# Reshaping a minibinder for a ribonuclease P protein

The surface our binder covered was rich in arginine and lysine, with an exposed strand and a helix bearing aromatic side chains. It belonged to the ribonuclease P protein component of a Poribacteria bacterium. Every structure and binding effect you will meet was computed, not measured.

The target sequence: MKYEKIRRGWQFEKVYKEGSKYSDDLFVLYALPNNTKEVRIGLTVTKKIGKSVQRNRIKRLIREAIRLTDGILPGNDIVVVARKSSAKLKCYQVKNSLNQLLRRAKLIET

The starting binder: DETFDFSFEGLTPDEAIVNKMYSILINEFVDVQDSLDEIAESGDDSAEAQELRRSLERREAIVNEMFPMLNALHAKVEAAR

The binder laid its opening loop along the target's strand and set its helices against the aromatic patch and nearby charges. A script chose each round's mutations and applied them to the best design so far. They came in groups, so any explanation is an inference.

## F4L + F29Y + F67V

Applied to the starting binder, F4L + F29Y + F67V was predicted to be very detrimental to binding. In the loop, Phe4 had rested on target Thr44, whereas leucine found no steady partner. The helical replacements kept their contacts with target Tyr16 and Glu13, which left the loop as our suspect.

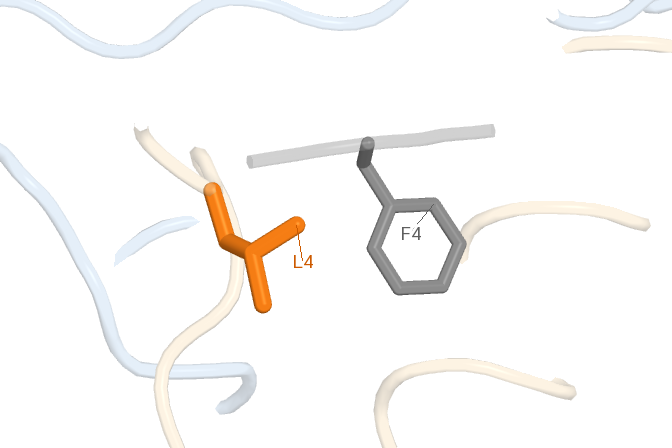
F4L is shown with the old binder overlaid on the new pose, old side chain gray and new orange; target residues, blue in these close-ups, are too distant to appear. In every panel, a dashed line is a polar contact in that particular model; the text follows the consensus of the predictions, so the two can differ.

## N19Q + N27D + D31S

The N19Q + N27D + D31S variant seemed, in the model, to bind more strongly than the starting design. On the binder's first helix, the longer Gln19 kept a hydrogen bond to the backbone of target Gly9 and reached that of Arg7 too. Asp27 bonded to target Lys47's backbone, and Ser31 to target Thr46. We carried all three forward.

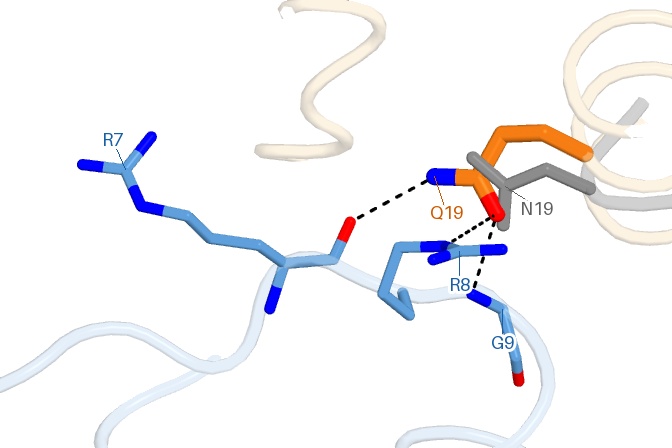
N19Q is shown beside target Arg7, Arg8 and Gly9.

## E2Y + D5Y + D27E

Introduce E2Y + D5Y + D27E, and what you got was a steep decline in predicted binding. Glu27 kept aspartate's contacts, but the loop tyrosines gave up salt bridges to target Arg55 and Arg63. Binder Thr3 also lost its backbone pairing with target Val45. Bulky, uncharged rings probably suited this basic stretch poorly.

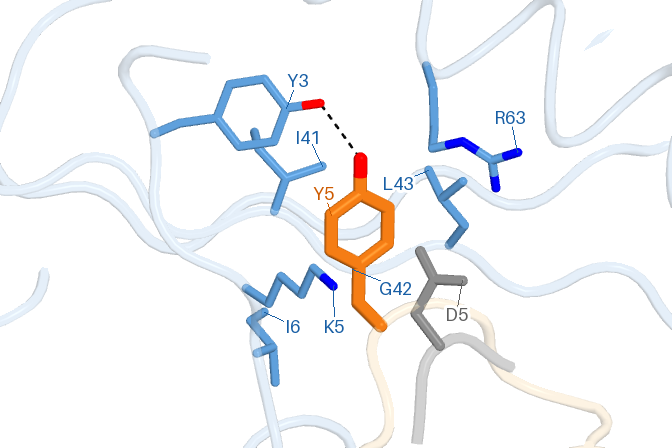
D5Y is shown near target Lys5, Leu43 and Arg63.

## Y22T + D27G + D34N

Y22T + D27G + D34N was predicted to harm binding badly. Along the first helix, threonine fell short of target Trp10, where the tyrosine had packed, and glycine dropped the contacts with target Thr46 and Lys47. Asn34, similar to aspartate in shape but neutral, surrendered the salt bridges to target Lys48 and Arg83.

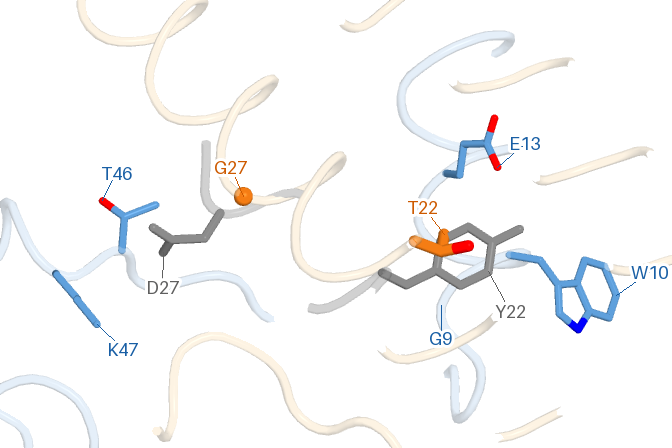
Y22T and D27G are shown with target Gly9, Trp10, Thr46 and Lys47.

## E2T + S31W + N71R

The E2T + S31W + N71R variant was expected to bind about as strongly as the best design so far, which stayed. Thr2 lost the salt bridge to target Arg55, but binder Asp1 picked it up. Trp31 lost the hydrogen bond to target Thr46, while Arg71 turned a hydrogen bond with target Glu13 into a salt bridge. Gains and losses may have cancelled.

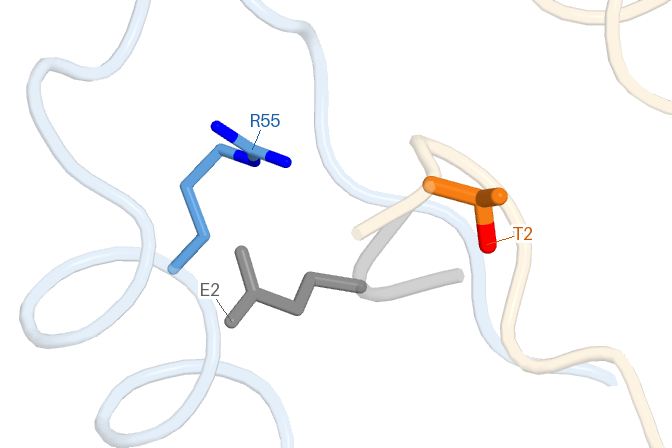
E2T is shown near target Arg55, with the old binder overlaid on the new pose.

## S7K + Y22Q + S31K

With S7K + Y22Q + S31K, predicted binding fell sharply. Lys7 lost the loop's backbone pairing with target Arg7, and Gln22 only grazed target Gly9 and Trp10. Lys31 sat against target Lys48, so we had also added positive charge facing an already positive surface.

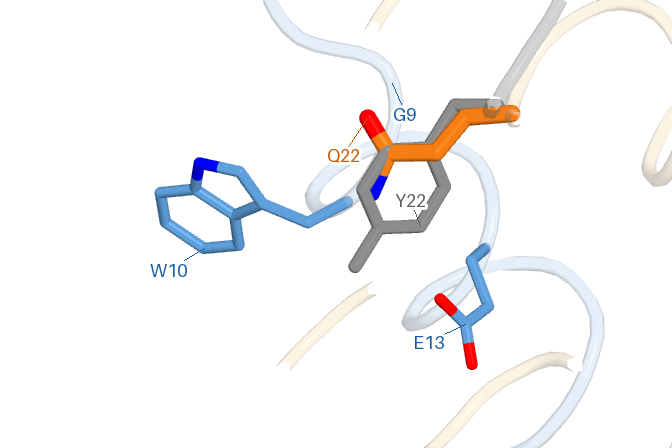
Y22Q is shown with target Gly9, Trp10 and Glu13.

## D34H + E41Q + F67Y

D34H + E41Q + F67Y was predicted to be strongly detrimental. His34 and Gln41 both hydrogen-bonded to target Arg83, but the acids they replaced had formed salt bridges there, and Asp34 had held target Lys48 as well. Tyr67 stayed on target Glu13. Hydrogen bonds were apparently a poor exchange for charge.

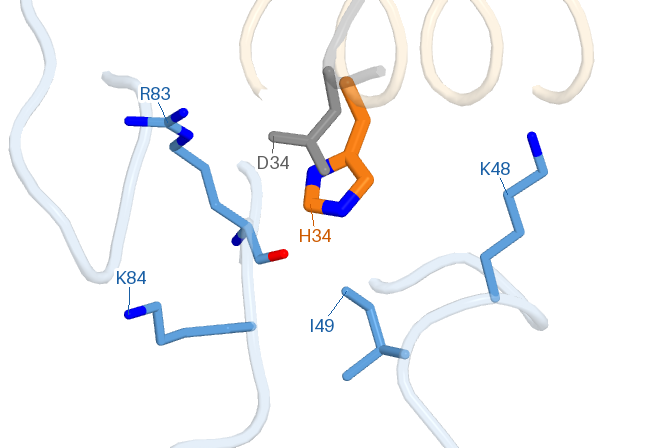
D34H is shown near target Lys48 and Arg83.

## D1M + D34W + N71Y

The D1M + D34W + N71Y variant appeared, by computation, to bind far less strongly than the best design so far. Position 1 had little contact to lose. Trp34 spread over target Lys48, Ile49 and Arg83 without their charges being matched, and Tyr71 traded a hydrogen bond with target Glu13 for packing on Trp10. Extra packing evidently did not compensate.

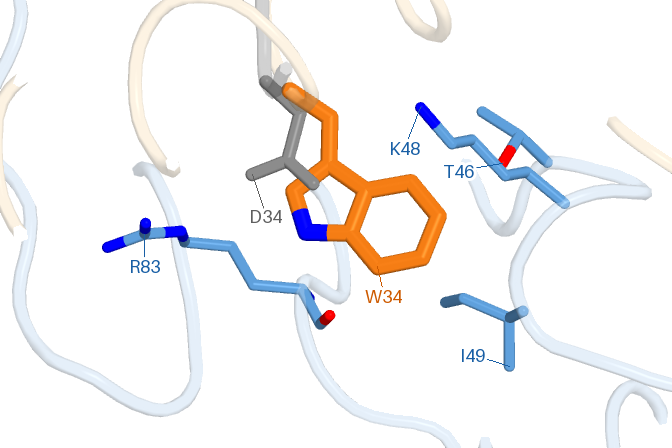
D34W is shown against target Lys48, Ile49 and Arg83.

## I26V + S35A + N71Q

I26V + S35A + N71Q brought a decline in predicted binding. The shorter Val26 kept target Tyr16 but let go of Gly9, and Ala35 lacked the hydroxyl that had bonded to target Lys48. Gln71 still bonded to target Glu13, so the trimmed side chains were the likelier cause.

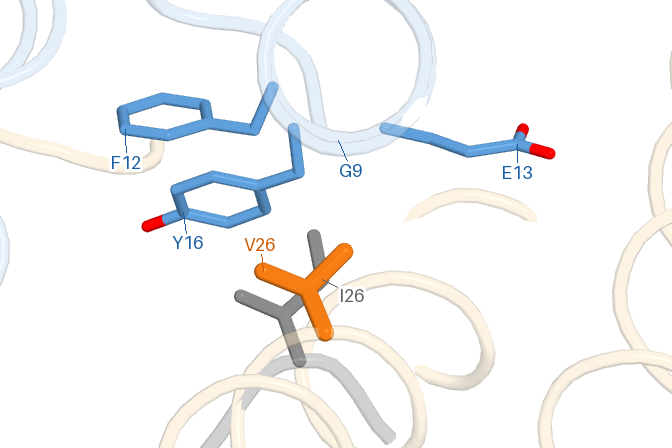
I26V is shown with target Gly9, Phe12 and Tyr16.

## E2D + F4T + H74N

E2D + F4T + H74N was predicted to benefit binding, and became the best design so far. Asp2 kept only a backbone bond to target Lys59. The small Thr4 still touched target Phe12, and neighbouring binder Asp5 regained backbone pairing with target Leu43, perhaps because threonine favors extended chains. On the second helix, Asn74 exchanged packing on target Trp10 for a hydrogen bond to Arg8.

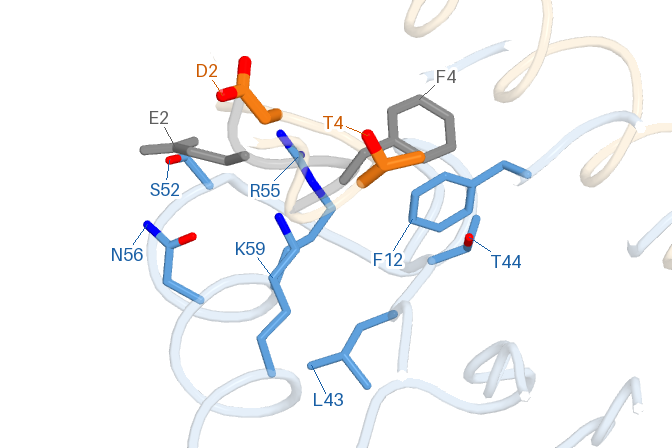
F4T and E2D are shown near target Phe12, Thr44, Arg55 and Lys59.

## Q19L + F29L + N71Y

The Q19L + F29L + N71Y variant was expected to bind much less strongly than our new best. Its placement was too uncertain for us to read contacts. Leucine could not have made Gln19's side-chain bonds to the target backbone, and Phe29's ring on target Tyr16 was gone, as was Asn71, the partner of target Glu13.

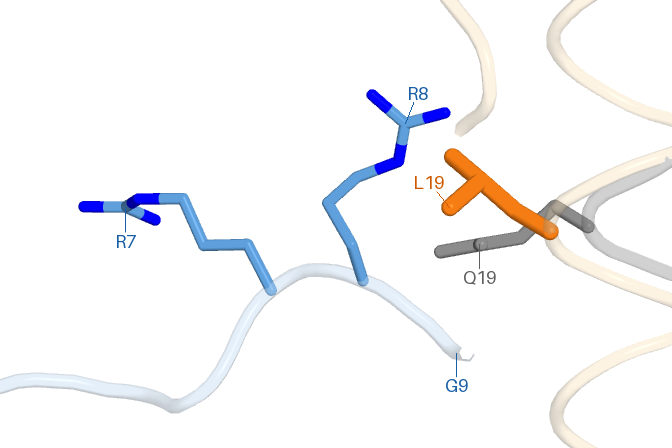
Q19L is overlaid on the earlier design's pose, beside target Arg7, Arg8 and Gly9.

## T3D + S7D + E78L

Introduce T3D + S7D + E78L, and predicted binding went down. Asp3 lost the backbone pairing with target Val45, Asp7 shifted its backbone bond from target Arg7 to Arg8, and Leu78 gave up a salt bridge to Arg8. Even on this basic target, adding acids was not enough.

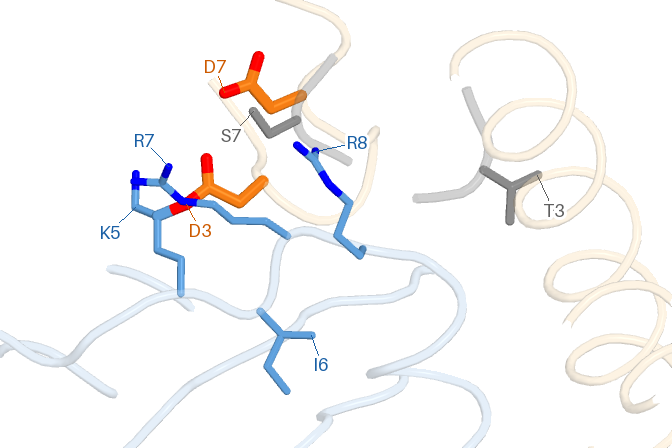
T3D and S7D are shown near target Lys5, Arg7 and Arg8, with the old binder overlaid on the new pose.

## D2N + D5P + Q19A

D2N + D5P + Q19A was predicted to damage binding severely. Asn2 kept its bond to target Lys59. Proline, however, has no backbone amide hydrogen to donate, and the loop's pairing with target Leu43 and Val45 disappeared. Ala19 lost glutamine's bonds to target Arg7 and Gly9.

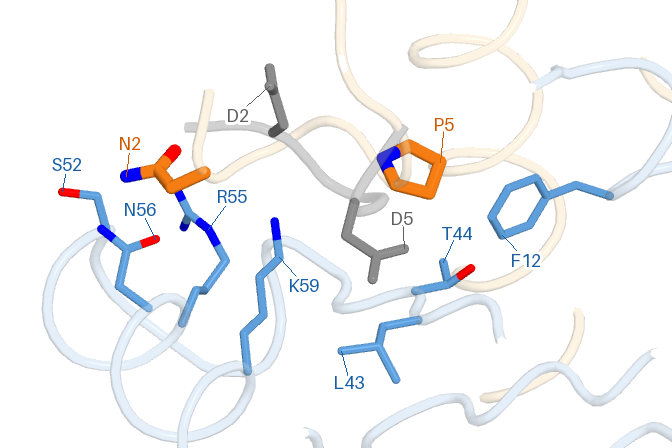
D5P and D2N are shown near target Phe12, Leu43, Ser52 and Lys59.

## I26E + D27L + Q33M

The I26E + D27L + Q33M variant looked, in the model, like a far weaker binder than the best design so far. Glu26 put a charge into the aromatic patch and lost isoleucine's contact with target Phe12. Leu27 touched target Lys47 without bonding to its backbone. Position 33 remained peripheral.

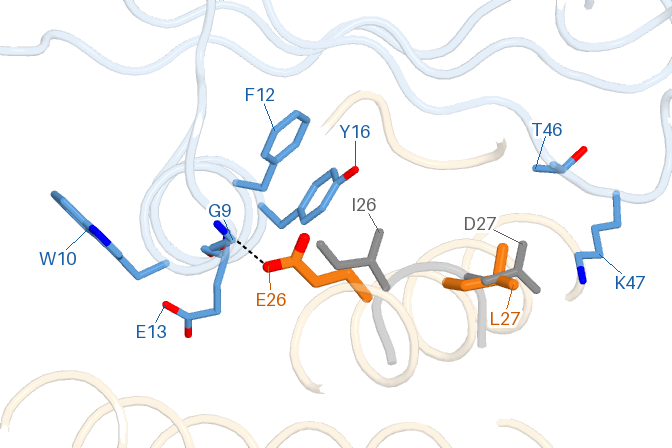
I26E and D27L are shown with target Phe12, Tyr16 and Lys47.

## T4P + L11I + E15P

With T4P + L11I + E15P came a large drop in predicted binding. Pro4 left target Phe12, Ile11 left target Arg8, and the loop's backbone bonds to target Val45 and Lys59 vanished. Pro15 had little contact to lose, though it may have disturbed the first helix.

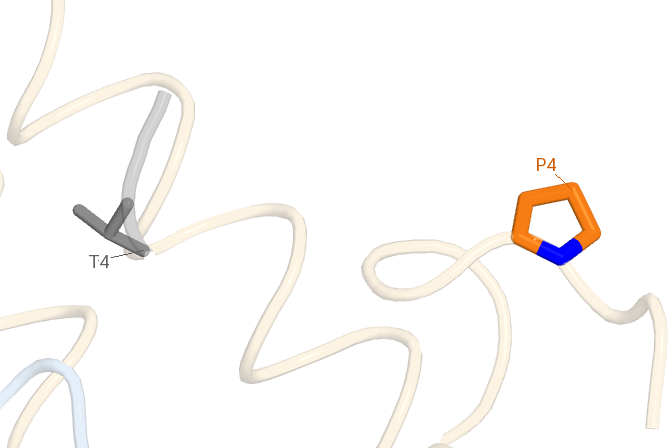
T4P is shown with the old binder overlaid on the new pose and no target residue near enough to draw.

## S7A + Y22Q + E38L

S7A + Y22Q + E38L was predicted to be detrimental. Ala7 preserved serine's contacts with target Arg7. That pointed to the first helix, where Gln22 missed target Trp10 and Leu38 forfeited a salt bridge to target Lys48.

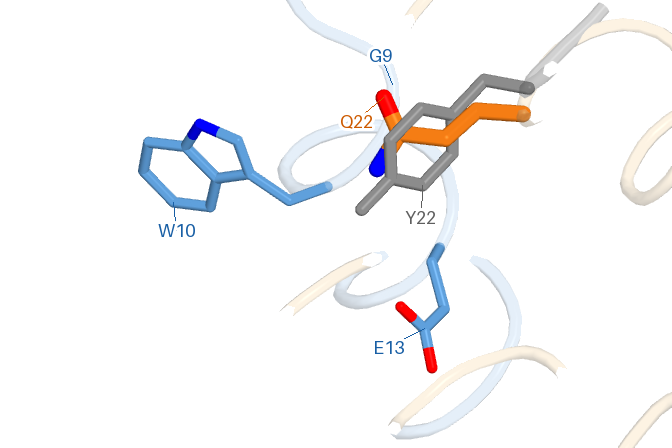
Y22Q is shown beside target Gly9, Trp10 and Glu13.

## S7E + Y22N + N71R

The S7E + Y22N + N71R variant was computed to bind far less strongly than the best design so far. Yet Glu7 gained a salt bridge to target Arg7, and Arg71 one to target Glu13. The plainest loss was at Asn22, which, like every replacement for that tyrosine, failed to pack on target Trp10.

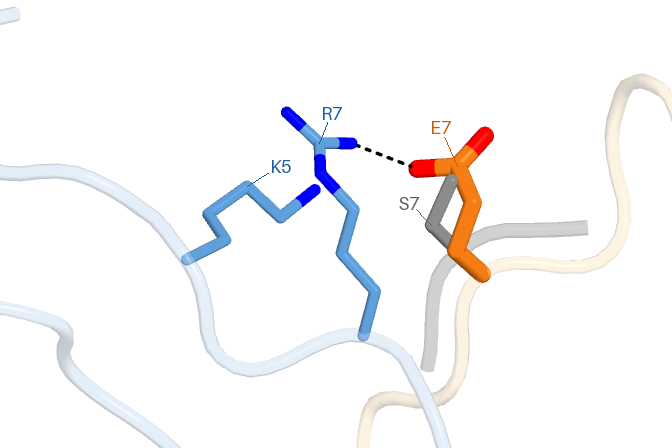
S7E is shown with target Lys5 and Arg7.

## F6L + V30N + S35D

Introduce F6L + V30N + S35D, and you got an improvement in predicted binding. In the loop, Leu6 kept phenylalanine's packing on target Arg8 and Phe12. Asn30 hydrogen-bonded to target Tyr16, where valine had only packed, and Asp35 turned serine's hydrogen bond with target Lys48 into a salt bridge. Binder Asp2 also reached target Arg55. We kept all three.

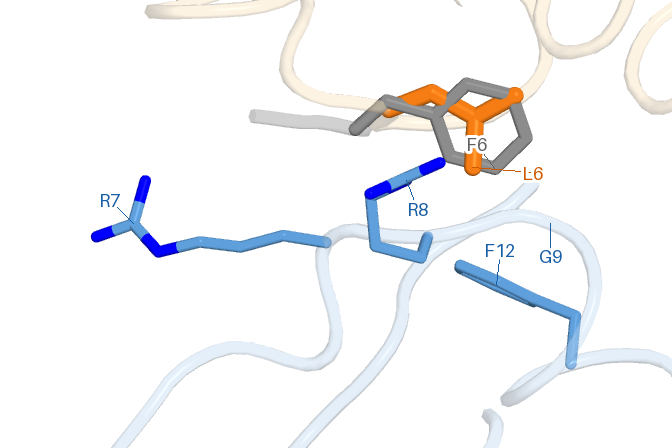
F6L is shown with target Arg8, Gly9 and Phe12.

## What this target wants

That last variant was the best overall, with a confidently modelled interface and far better predicted binding than the start. It carried E2D + F4T + F6L + N19Q + N27D + V30N + D31S + S35D + H74N.

The final sequence: DDTTDLSFEGLTPDEAIVQKMYSILIDEFNSVQDDLDEIAESGDDSAEAQELRRSLERREAIVNEMFPMLNALNAKVEAAR

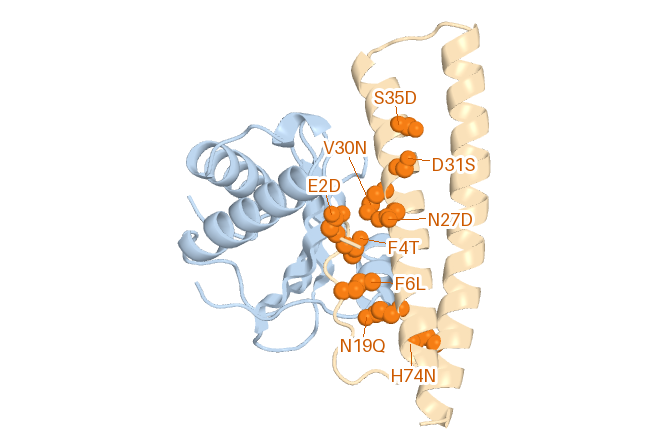
The final complex is shown with the target pale blue, the binder pale orange, and side chains changed from the start as orange spheres.

So what did the predictions favor, remembering that no mutation was tested alone? First, a binder loop whose Thr3, Asp5 and Ser7 paired backbones with target Val45, Leu43 and Arg7. Second, well-placed acids: binder Asp2 and Asp5 facing target Arg55, Lys59 and Arg63, Asp27 facing Lys47, and Asp34, Asp35, Glu38 and Glu41 around Lys48 and Arg83. Third, binder Tyr22 on target Trp10, and hydrophobic Leu6, Ile26 and Phe29 over target Phe12 and Tyr16. Finally, binder amides at 19, 30 and 74, bonding to the backbone around target Gly9, to Tyr16 and to Arg8.

The predictions argued against loop prolines, lysines facing this basic surface, shrinking binder Tyr22, shortening or charging Ile26, replacing Gln19 with a nonpolar residue, and taking the charge off Asp34.